# A helical minibinder against TnpV

The binder covers a surface of the TnpV protein from Bacillota that is made up of short strands, their neighbouring loops and one face of a helix. It is a 76-residue minibinder that meets this surface with its second and third helices and the loop between them.

Target sequence: MAETFGIKYREENGIKYPVLEEEMNEEEIMAQLNRYGRRAAIHFKSLDPERYQVLLLNGKLFPMLQNIEKEAEEMHDHLMEQTVEKMRKTEQVRPEDTMAMASLRTQADMEVRRQVIEEMLQKLA

Starting binder: MSLEEIREEVEKYAKMPNNSEEVKKIIKKLKKIMKLLEKLKNPELREELFDFLKKLLRRLRRLIIEEQAEREKESQ

Structure prediction before any mutation:
Amino acid sequence: MAETFGIKYREENGIKYPVLEEEMNEEEIMAQLNRYGRRAAIHFKSLDPERYQVLLLNGKLFPMLQNIEKEAEEMHDHLMEQTVEKMRKTEQVRPEDTMAMASLRTQADMEVRRQVIEEMLQKLA
Amino acid sequence: MSLEEIREEVEKYAKMPNNSEEVKKIIKKLKKIMKLLEKLKNPELREELFDFLKKLLRRLRRLIIEEQAEREKESQ
């Protein structure tokens, strides 16, 4: 059972103070997100600006985006393993050929990024 | 409790003397929330934000009481 719309607190001298959104403004949120988190933030703001503003104001935006970016990075790593192996076999690249494998990983990364972004944004819609 | 009743209560707290910086921050946040509630059209979002407004107001009430009690102890 996850707490969706709660208030987080900090304690000082026995008094609990709410942790307000002011301590992490939109600019700070964007700086803390990875590449997928920032892309999701931009898309979500365009897709549902009213919900974006509500979540920003009530302090739920960053946790939501952190979850999305974590899932996106996990998908990226998984797809990289599959894509690199598929490309290696198709292009007949020997694993010990360090230069060729590096080029192949760069190519796979570009393709995997496209796939992850598509899946991530589709789930947001 | 209506949004108008909440607005009146927040204004009352805003006029209090010697509000701490923490109280002032919460009051500022409550005012931002109430302004957004006036603009929101989506009823589901309005309900969610209104619930958050009420939670934050309850915490503000408690904080004001705790800080007033602390000040009274120091003056005695």
């Amino acid at each position: 059972m996850a707490e969706t719309f709660g208030i987080k607190y900090r304690e000082e001298n026995g008094i609990k103070y709410p942790v307000l959104e002011e301590e992490m403004n939109e600019e700070e949120i964007m700086a803390q997100l990875n590449r997928y988190g920032r892309r999701a933030a931009i898309h979500f703001k365009s897709l549902d600006p009213e919900r974006y503003q509500v979540l920003l104001l009530n302090g739920k935006l960053f946790p939501m985006l952190q979850n999305i970016e974590k899932e996106a990075e996990e998908m990226h790593d998984h797809l990289m393993e599959q894509t690199v192996e598929k490309m290696r076999k198709t292009e007949q690249v020997r694993p010990e050929d360090t230069m060729a494998m590096a080029s192949l990983r760069t190519q796979a990364d570009m393709e995997v990024r496209r796939q992850v972004i598509e899946e991530m944004l589709q789930k947001l819609a | 409790m209506s949004l108008e009743e909440i607005r009146e209560e927040v204004e009352k707290y805003a006029k209090m003397p010697n509000n701490s910086e923490e109280v002032k921050k919460i009051i500022k946040k409550l005012k931002k929330i109430m302004k957004l509630l006036e603009k929101l059209k989506n009823p589901e979002l309005r309900e969610e934000l209104f619930d958050f407004l009420k939670k934050l107001l309850r915490r503000l009430r408690r904080l004001i009481i705790e800080e007033q009690a602390e000040r009274e102890k120091e003056s005695q």

All structures and effects on binding here are a model's predictions, presumably reasonable but not measured. Each trial makes its substitutions in the incumbent, the best binder so far, and is compared with it.

## Around the target helix

Trial 1 is L40K/F52P/K55E. Binder L40 rests on target E50 and V54, F52 lies against target I7 and N58, and K55 grazes target F5 and I7. The variant is far less likely to bind, by the model, and is dropped. It has no reliable placement on the target. Proline could disrupt helix 3, and lysine puts charge in a greasy contact, but these effects cannot be separated.

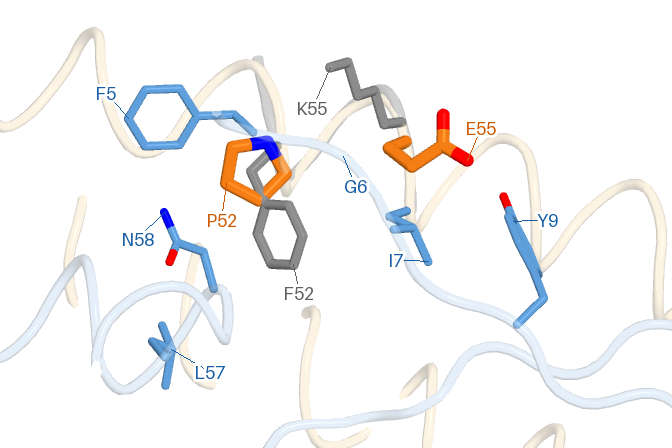
F52P and K55E laid onto the earlier pose near target F5, I7 and N58, with old side chains gray, new ones orange and target residues blue. The close-ups each come from a single predicted structure, whose polar contacts are dashed; the discussion ignores those that don't recur across predictions.

Trial 2, F52N/R62Q, changes the same phenylalanine and an arginine with no consistent target partner. Binding is predicted to strengthen, making this the incumbent. The binder shifts: N52 only brushes target N58, Q62 reaches target F5, and binder K25 and K29 form salt bridges with target E22 and E23. The benefit may come from this repositioning more than from either new side chain's contacts.

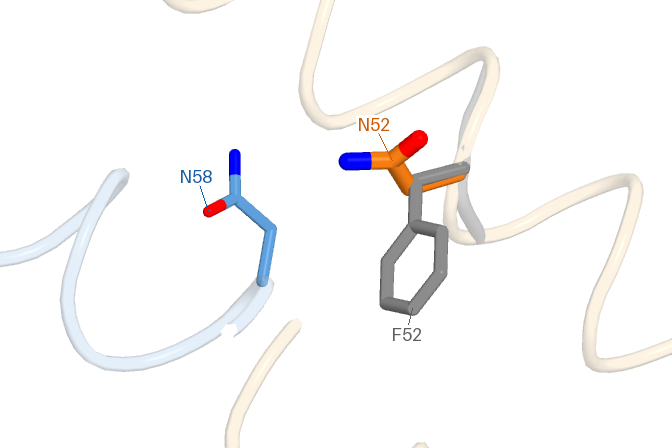
F52N beside target N58, with the old binder laid onto the new pose.

Trial 3, I26A/L36T, shrinks two helix 2 side chains. I26 sits on target L20, and L36 spans target Q53, V54 and L57. The modelled interface improves, and both substitutions are kept. A26 hardly reaches L20 and T36 retains only L57, but binder L49 now meets target L57, N52 hydrogen-bonds to target N58, and E48 pairs with target K60. Less bulk on helix 2 may let helix 3 settle better.

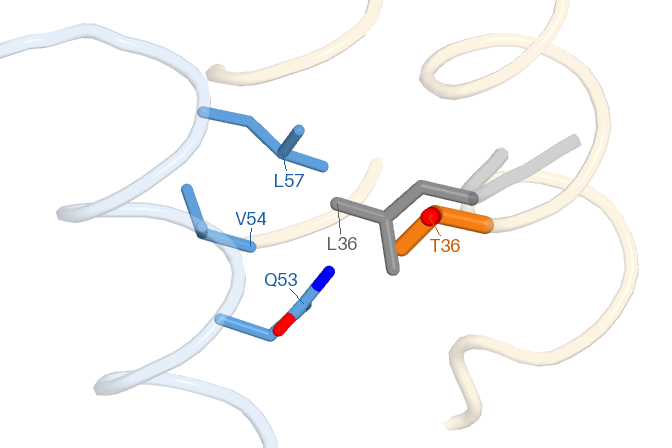
L36T with target Q53, V54 and L57.

## The strands and their flanking loops

Trial 4 is E22W/L40P. Binder E22 touches target V19 and hydrogen-bonds to the backbone of target L20, while L40 still covers target E50 and V54. Binding is predicted to weaken sharply, so the incumbent stays. W22 spreads over target Y17, P18 and L20, but P40 loses V54. That lost hydrophobic contact, or a loop stiffened by proline, may outweigh anything the tryptophan adds.

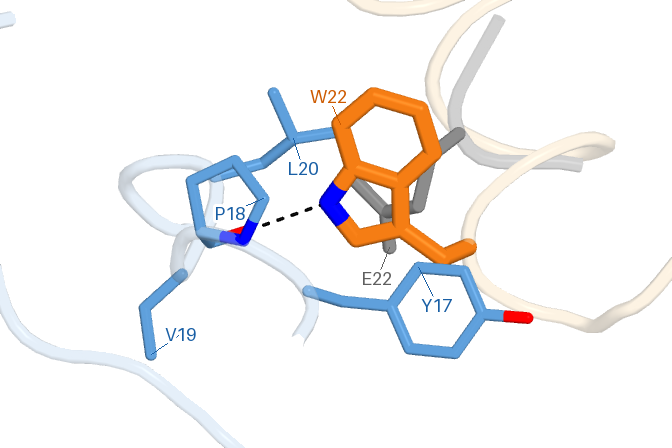
E22W with target Y17, P18, V19 and L20.

Trial 5, E22K/R59I/E66I, replaces that glutamate and two helix 3 residues. R59 contacts target F5 and L20, with a hydrogen bond to the F5 backbone, and E66 lies on target Y9 and P18, hydrogen-bonding to Y9. This variant is predicted to bind more tightly and becomes the incumbent. I59 packs against target I7 and P18, and I66 against target Y17. Nonpolar side chains plausibly suit these ring-rich strands, although no single substitution can be credited. K22 ends up near the like charge of target R10.

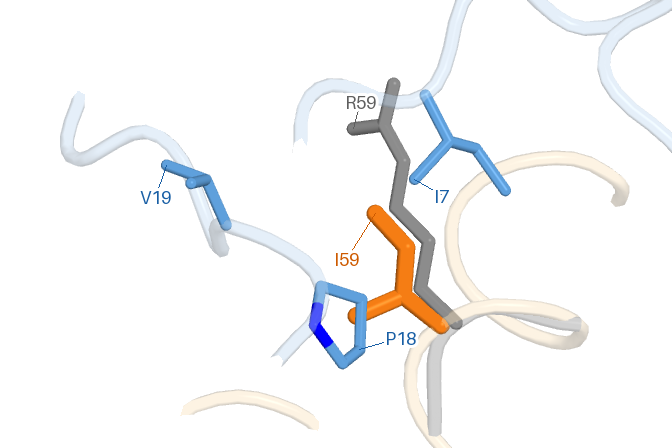
R59I with target I7, P18 and V19, the old binder laid onto the new pose.

Trial 6 makes N42Y/L63A/E70K. The N42 backbone hydrogen-bonds to target E50, L63 covers target P18, and E70 both touches and hydrogen-bonds to target Y17. The modelled interface deteriorates severely, and the variant is discarded. Y42 leans on E50 without the hydrogen bond, A63 meets target L20 in place of P18, and K70 has no lasting partner. Weakening both ends of the interface together may explain the size of the loss.

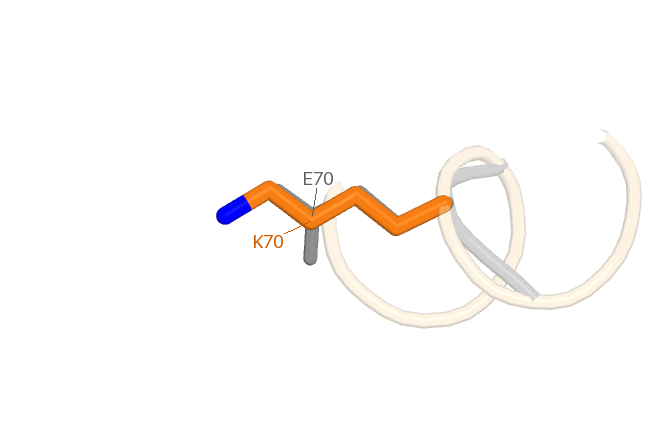
E70K, with the old binder laid onto the new pose and no target residue close enough to draw.

In trial 7, K29R/I66A, the lysine being replaced binds the backbone of target E21 and the charge of target E23, and the isoleucine rests on target Y17. Predicted binding is essentially unchanged, and the incumbent remains. R29 preserves both polar interactions, and A66 still reaches Y17. Position 29 appears to accept either positive side chain, and 66 may not need much bulk.

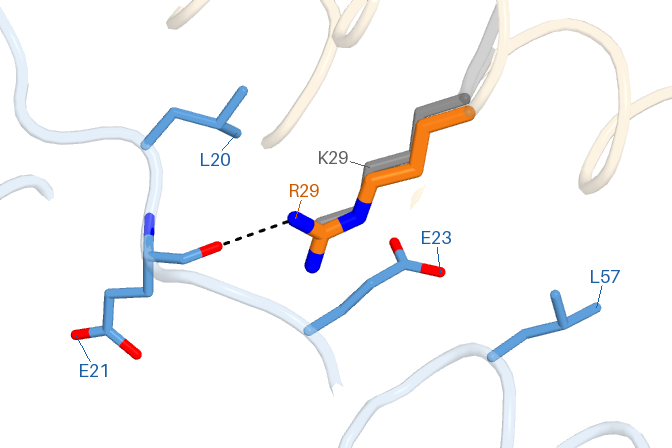
K29R with target L20, E21, E23 and L57.

## Along binder helix 3

Trial 8 is E48R/L63V/E70Y. E48 forms a salt bridge with target K60, L63 sits on target P18, and E70 engages target Y17. The variant is predicted to bind more weakly and is set aside. V63 keeps P18 and Y70 moves to target I15, while R48 faces the positive charges of target R51 and K60. Turning attraction into repulsion is the most likely cost.

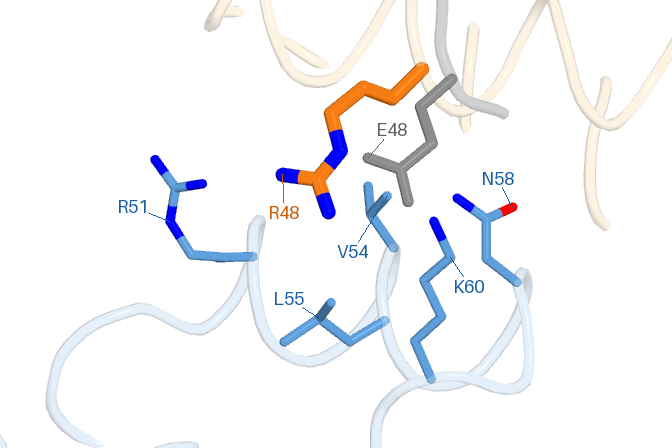
E48R with target R51, V54, N58 and K60.

Trial 9, L56A/I59A, trims a leucine that just reaches target L20 and the isoleucine lying on target I7 and P18. By the model, the result is less likely to bind, and it is not kept. A56 skims I7 and L20; A59 touches both but loses P18. Binder N52 also lets go of target N58. Two alanines probably leave this hydrophobic patch underfilled.

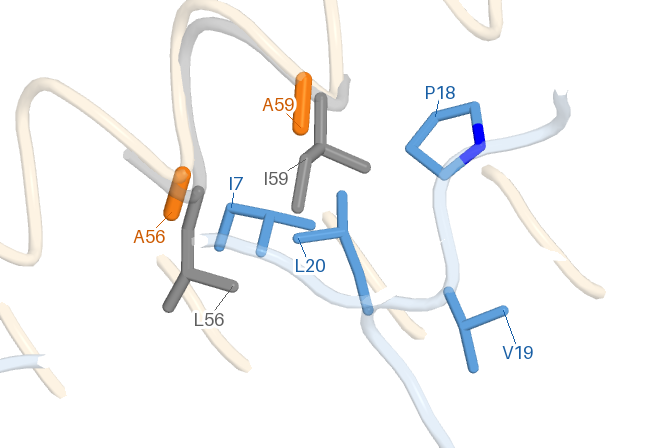
L56A and I59A with target I7, P18, V19 and L20.

## The polar margins

Trial 10 tests K25I/K41Y. K25 pairs with target E22, and the K41 backbone hydrogen-bonds to target E50. The pair is predicted to weaken binding, so neither is retained. Y41 keeps the backbone bond, whereas I25 trades the salt bridge for contact with target L20. This suggests that a positive charge suits the target's acidic loop better, though the tyrosine may also contribute.

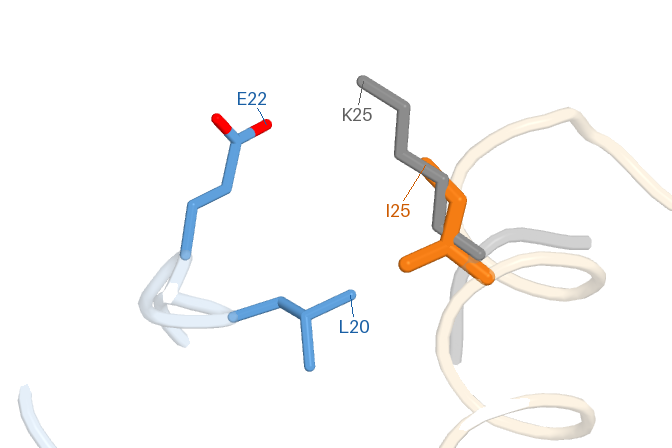
K25I with target L20 and E22.

Trial 11, K41H/E70L, again changes the lysine whose backbone binds target E50, along with the glutamate on target Y17. The modelled interface holds about level, leaving the incumbent in place. H41 keeps the backbone bond and adds another hydrogen bond to E50, and L70 moves to target I15. The bond from position 70 to Y17 therefore seems dispensable, or is offset by the new contacts.

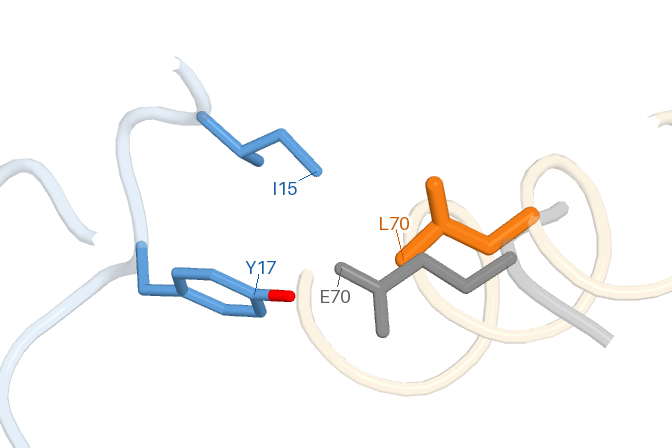
E70L with target I15 and Y17.

## Between the binder loop and the target strands

Trial 12 is L40K/E48F/Q62Y. L40 covers target E50 and V54, E48 pairs with target K60, and Q62 now lies on target Y9 and P18, hydrogen-bonding to Y9. The model makes binding much less likely, and the variant is dropped. No dependable pose emerges, so contacts cannot explain the result, though L40K is shared with trial 1, which ended the same way.

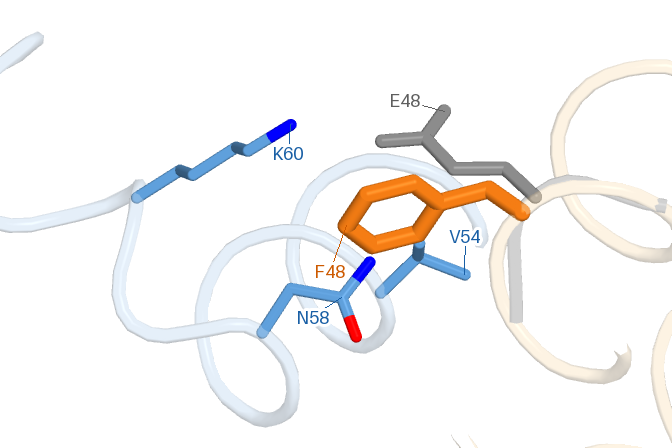
E48F laid onto the earlier pose, with target V54, N58 and K60.

Trial 13, I59D/Q62D, places aspartates where I59 meets target I7 and P18 and Q62 meets target Y9 and P18. Binding is predicted to weaken, and the incumbent stands. D59 still touches I7 and D62 still hydrogen-bonds to Y9, but both lose P18. Short, charged side chains probably cover the proline ring poorly and are costly to remove from water.

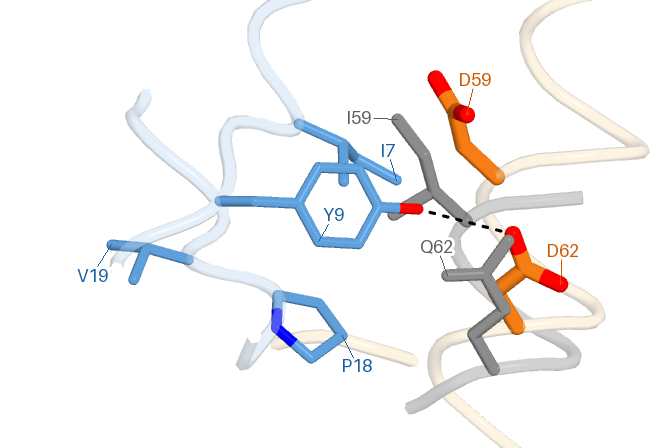
I59D and Q62D with target I7, Y9, P18 and V19.

Trial 14 makes N52Y/R58E. N52 hydrogen-bonds to target N58, and binder R58 rests on target I7. Predicted binding barely moves, so the variant is not adopted. Y52 stays against N58 and hydrogen-bonds to target E23, while E58 touches target F5 and I7. Since a ring fits at 52 here, the gain in trial 2 is unlikely to reflect a simple need for a small residue.

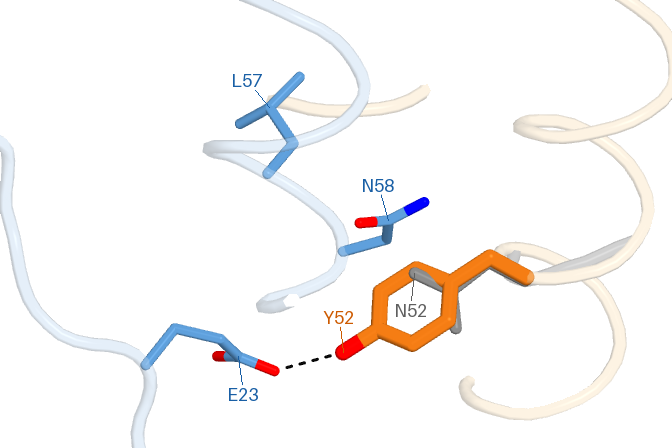
N52Y with target E23, L57 and N58.

## Helix 2 and the ends of the interface

In trial 15, A26M/K32Y, the starting contacts are A26 on target L20 and K32 on target L57. The modelled interface deteriorates, and the variant is passed over. Y32 keeps L57 and gains a hydrogen bond to target Q53, but M26 only grazes L20, and binder K55 and R58 lose target I7. In keeping with trial 3, extra bulk on helix 2 may unsettle helix 3.

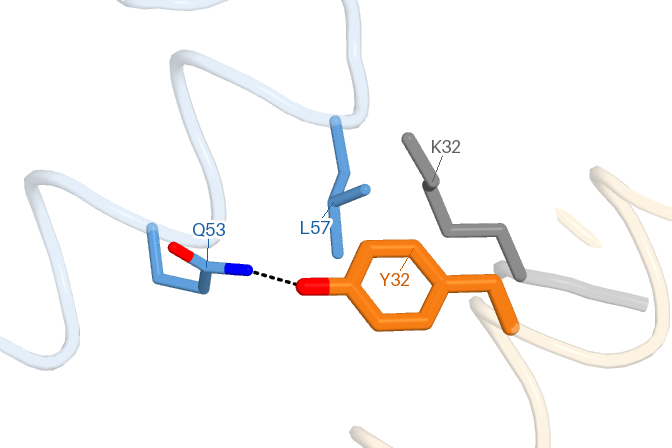
K32Y with target Q53 and L57.

Trial 16, L40K/I66W, changes the leucine on target E50 and V54 and the isoleucine on target Y17. The variant is predicted to bind far more weakly and is rejected. W66 stays on Y17. K40 touches E50 and hydrogen-bonds to target Q53 but leaves V54, and binder K41 loses its backbone bond to E50. Disturbance of the loop is the likelier cause, although tryptophan's share is unknown.

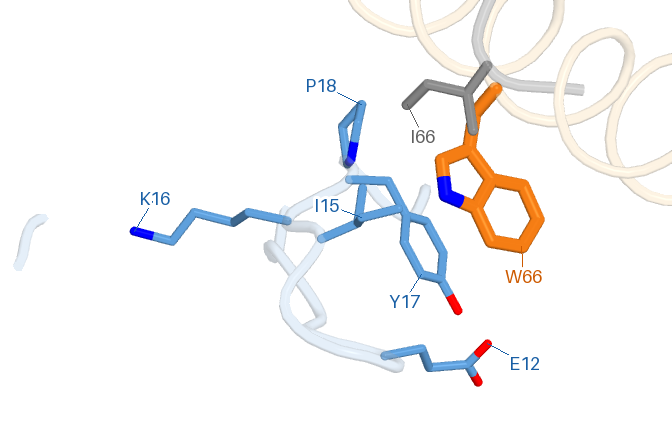
I66W with target I15, K16, Y17 and P18.

## What this surface wants

The best design overall is the incumbent from trial 5, carrying E22K/I26A/L36T/F52N/R59I/R62Q/E66I. It is predicted to bind much more tightly than the start, and its interface is modelled with confidence.

Final binder: MSLEEIREEVEKYAKMPNNSEKVKKAIKKLKKIMKTLEKLKNPELREELFDNLKKLLRILRQLIIIEQAEREKESQ

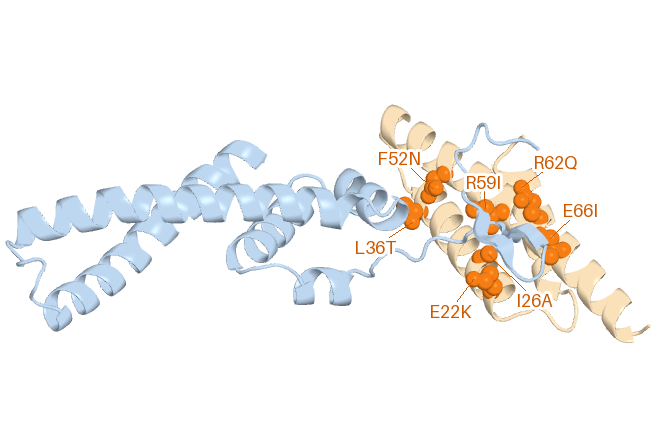
The final complex, with the target pale blue, the binder pale orange and side chains that differ from the start as orange spheres.

At the target helix, the predictions favor leucine at binder position 40, over target E50 and V54, with the adjoining backbone bonded to E50. Every variant replacing it with lysine or proline does far worse in the model, though always alongside other substitutions. Binder L45 and L49 complete this hydrophobic contact but were never varied.

On the strands, the predictions favor sizeable aliphatic side chains at binder 59 and 63, covering target I7 and P18 between them, and glutamine at 62 against target Y9. Around the edges they favor complementary charges: positive at binder 25 and 29 for target E22 and E23, and negative at 48 for target K60. Compact residues appear to suit binder 26 and 36, while 41, 52, 58, 66 and 70 each tolerate at least one alternative.

The modelled results argue against proline in helix 3, charge at binder 40, a positive residue at 48, and stripping or charging the side chains that cover target P18.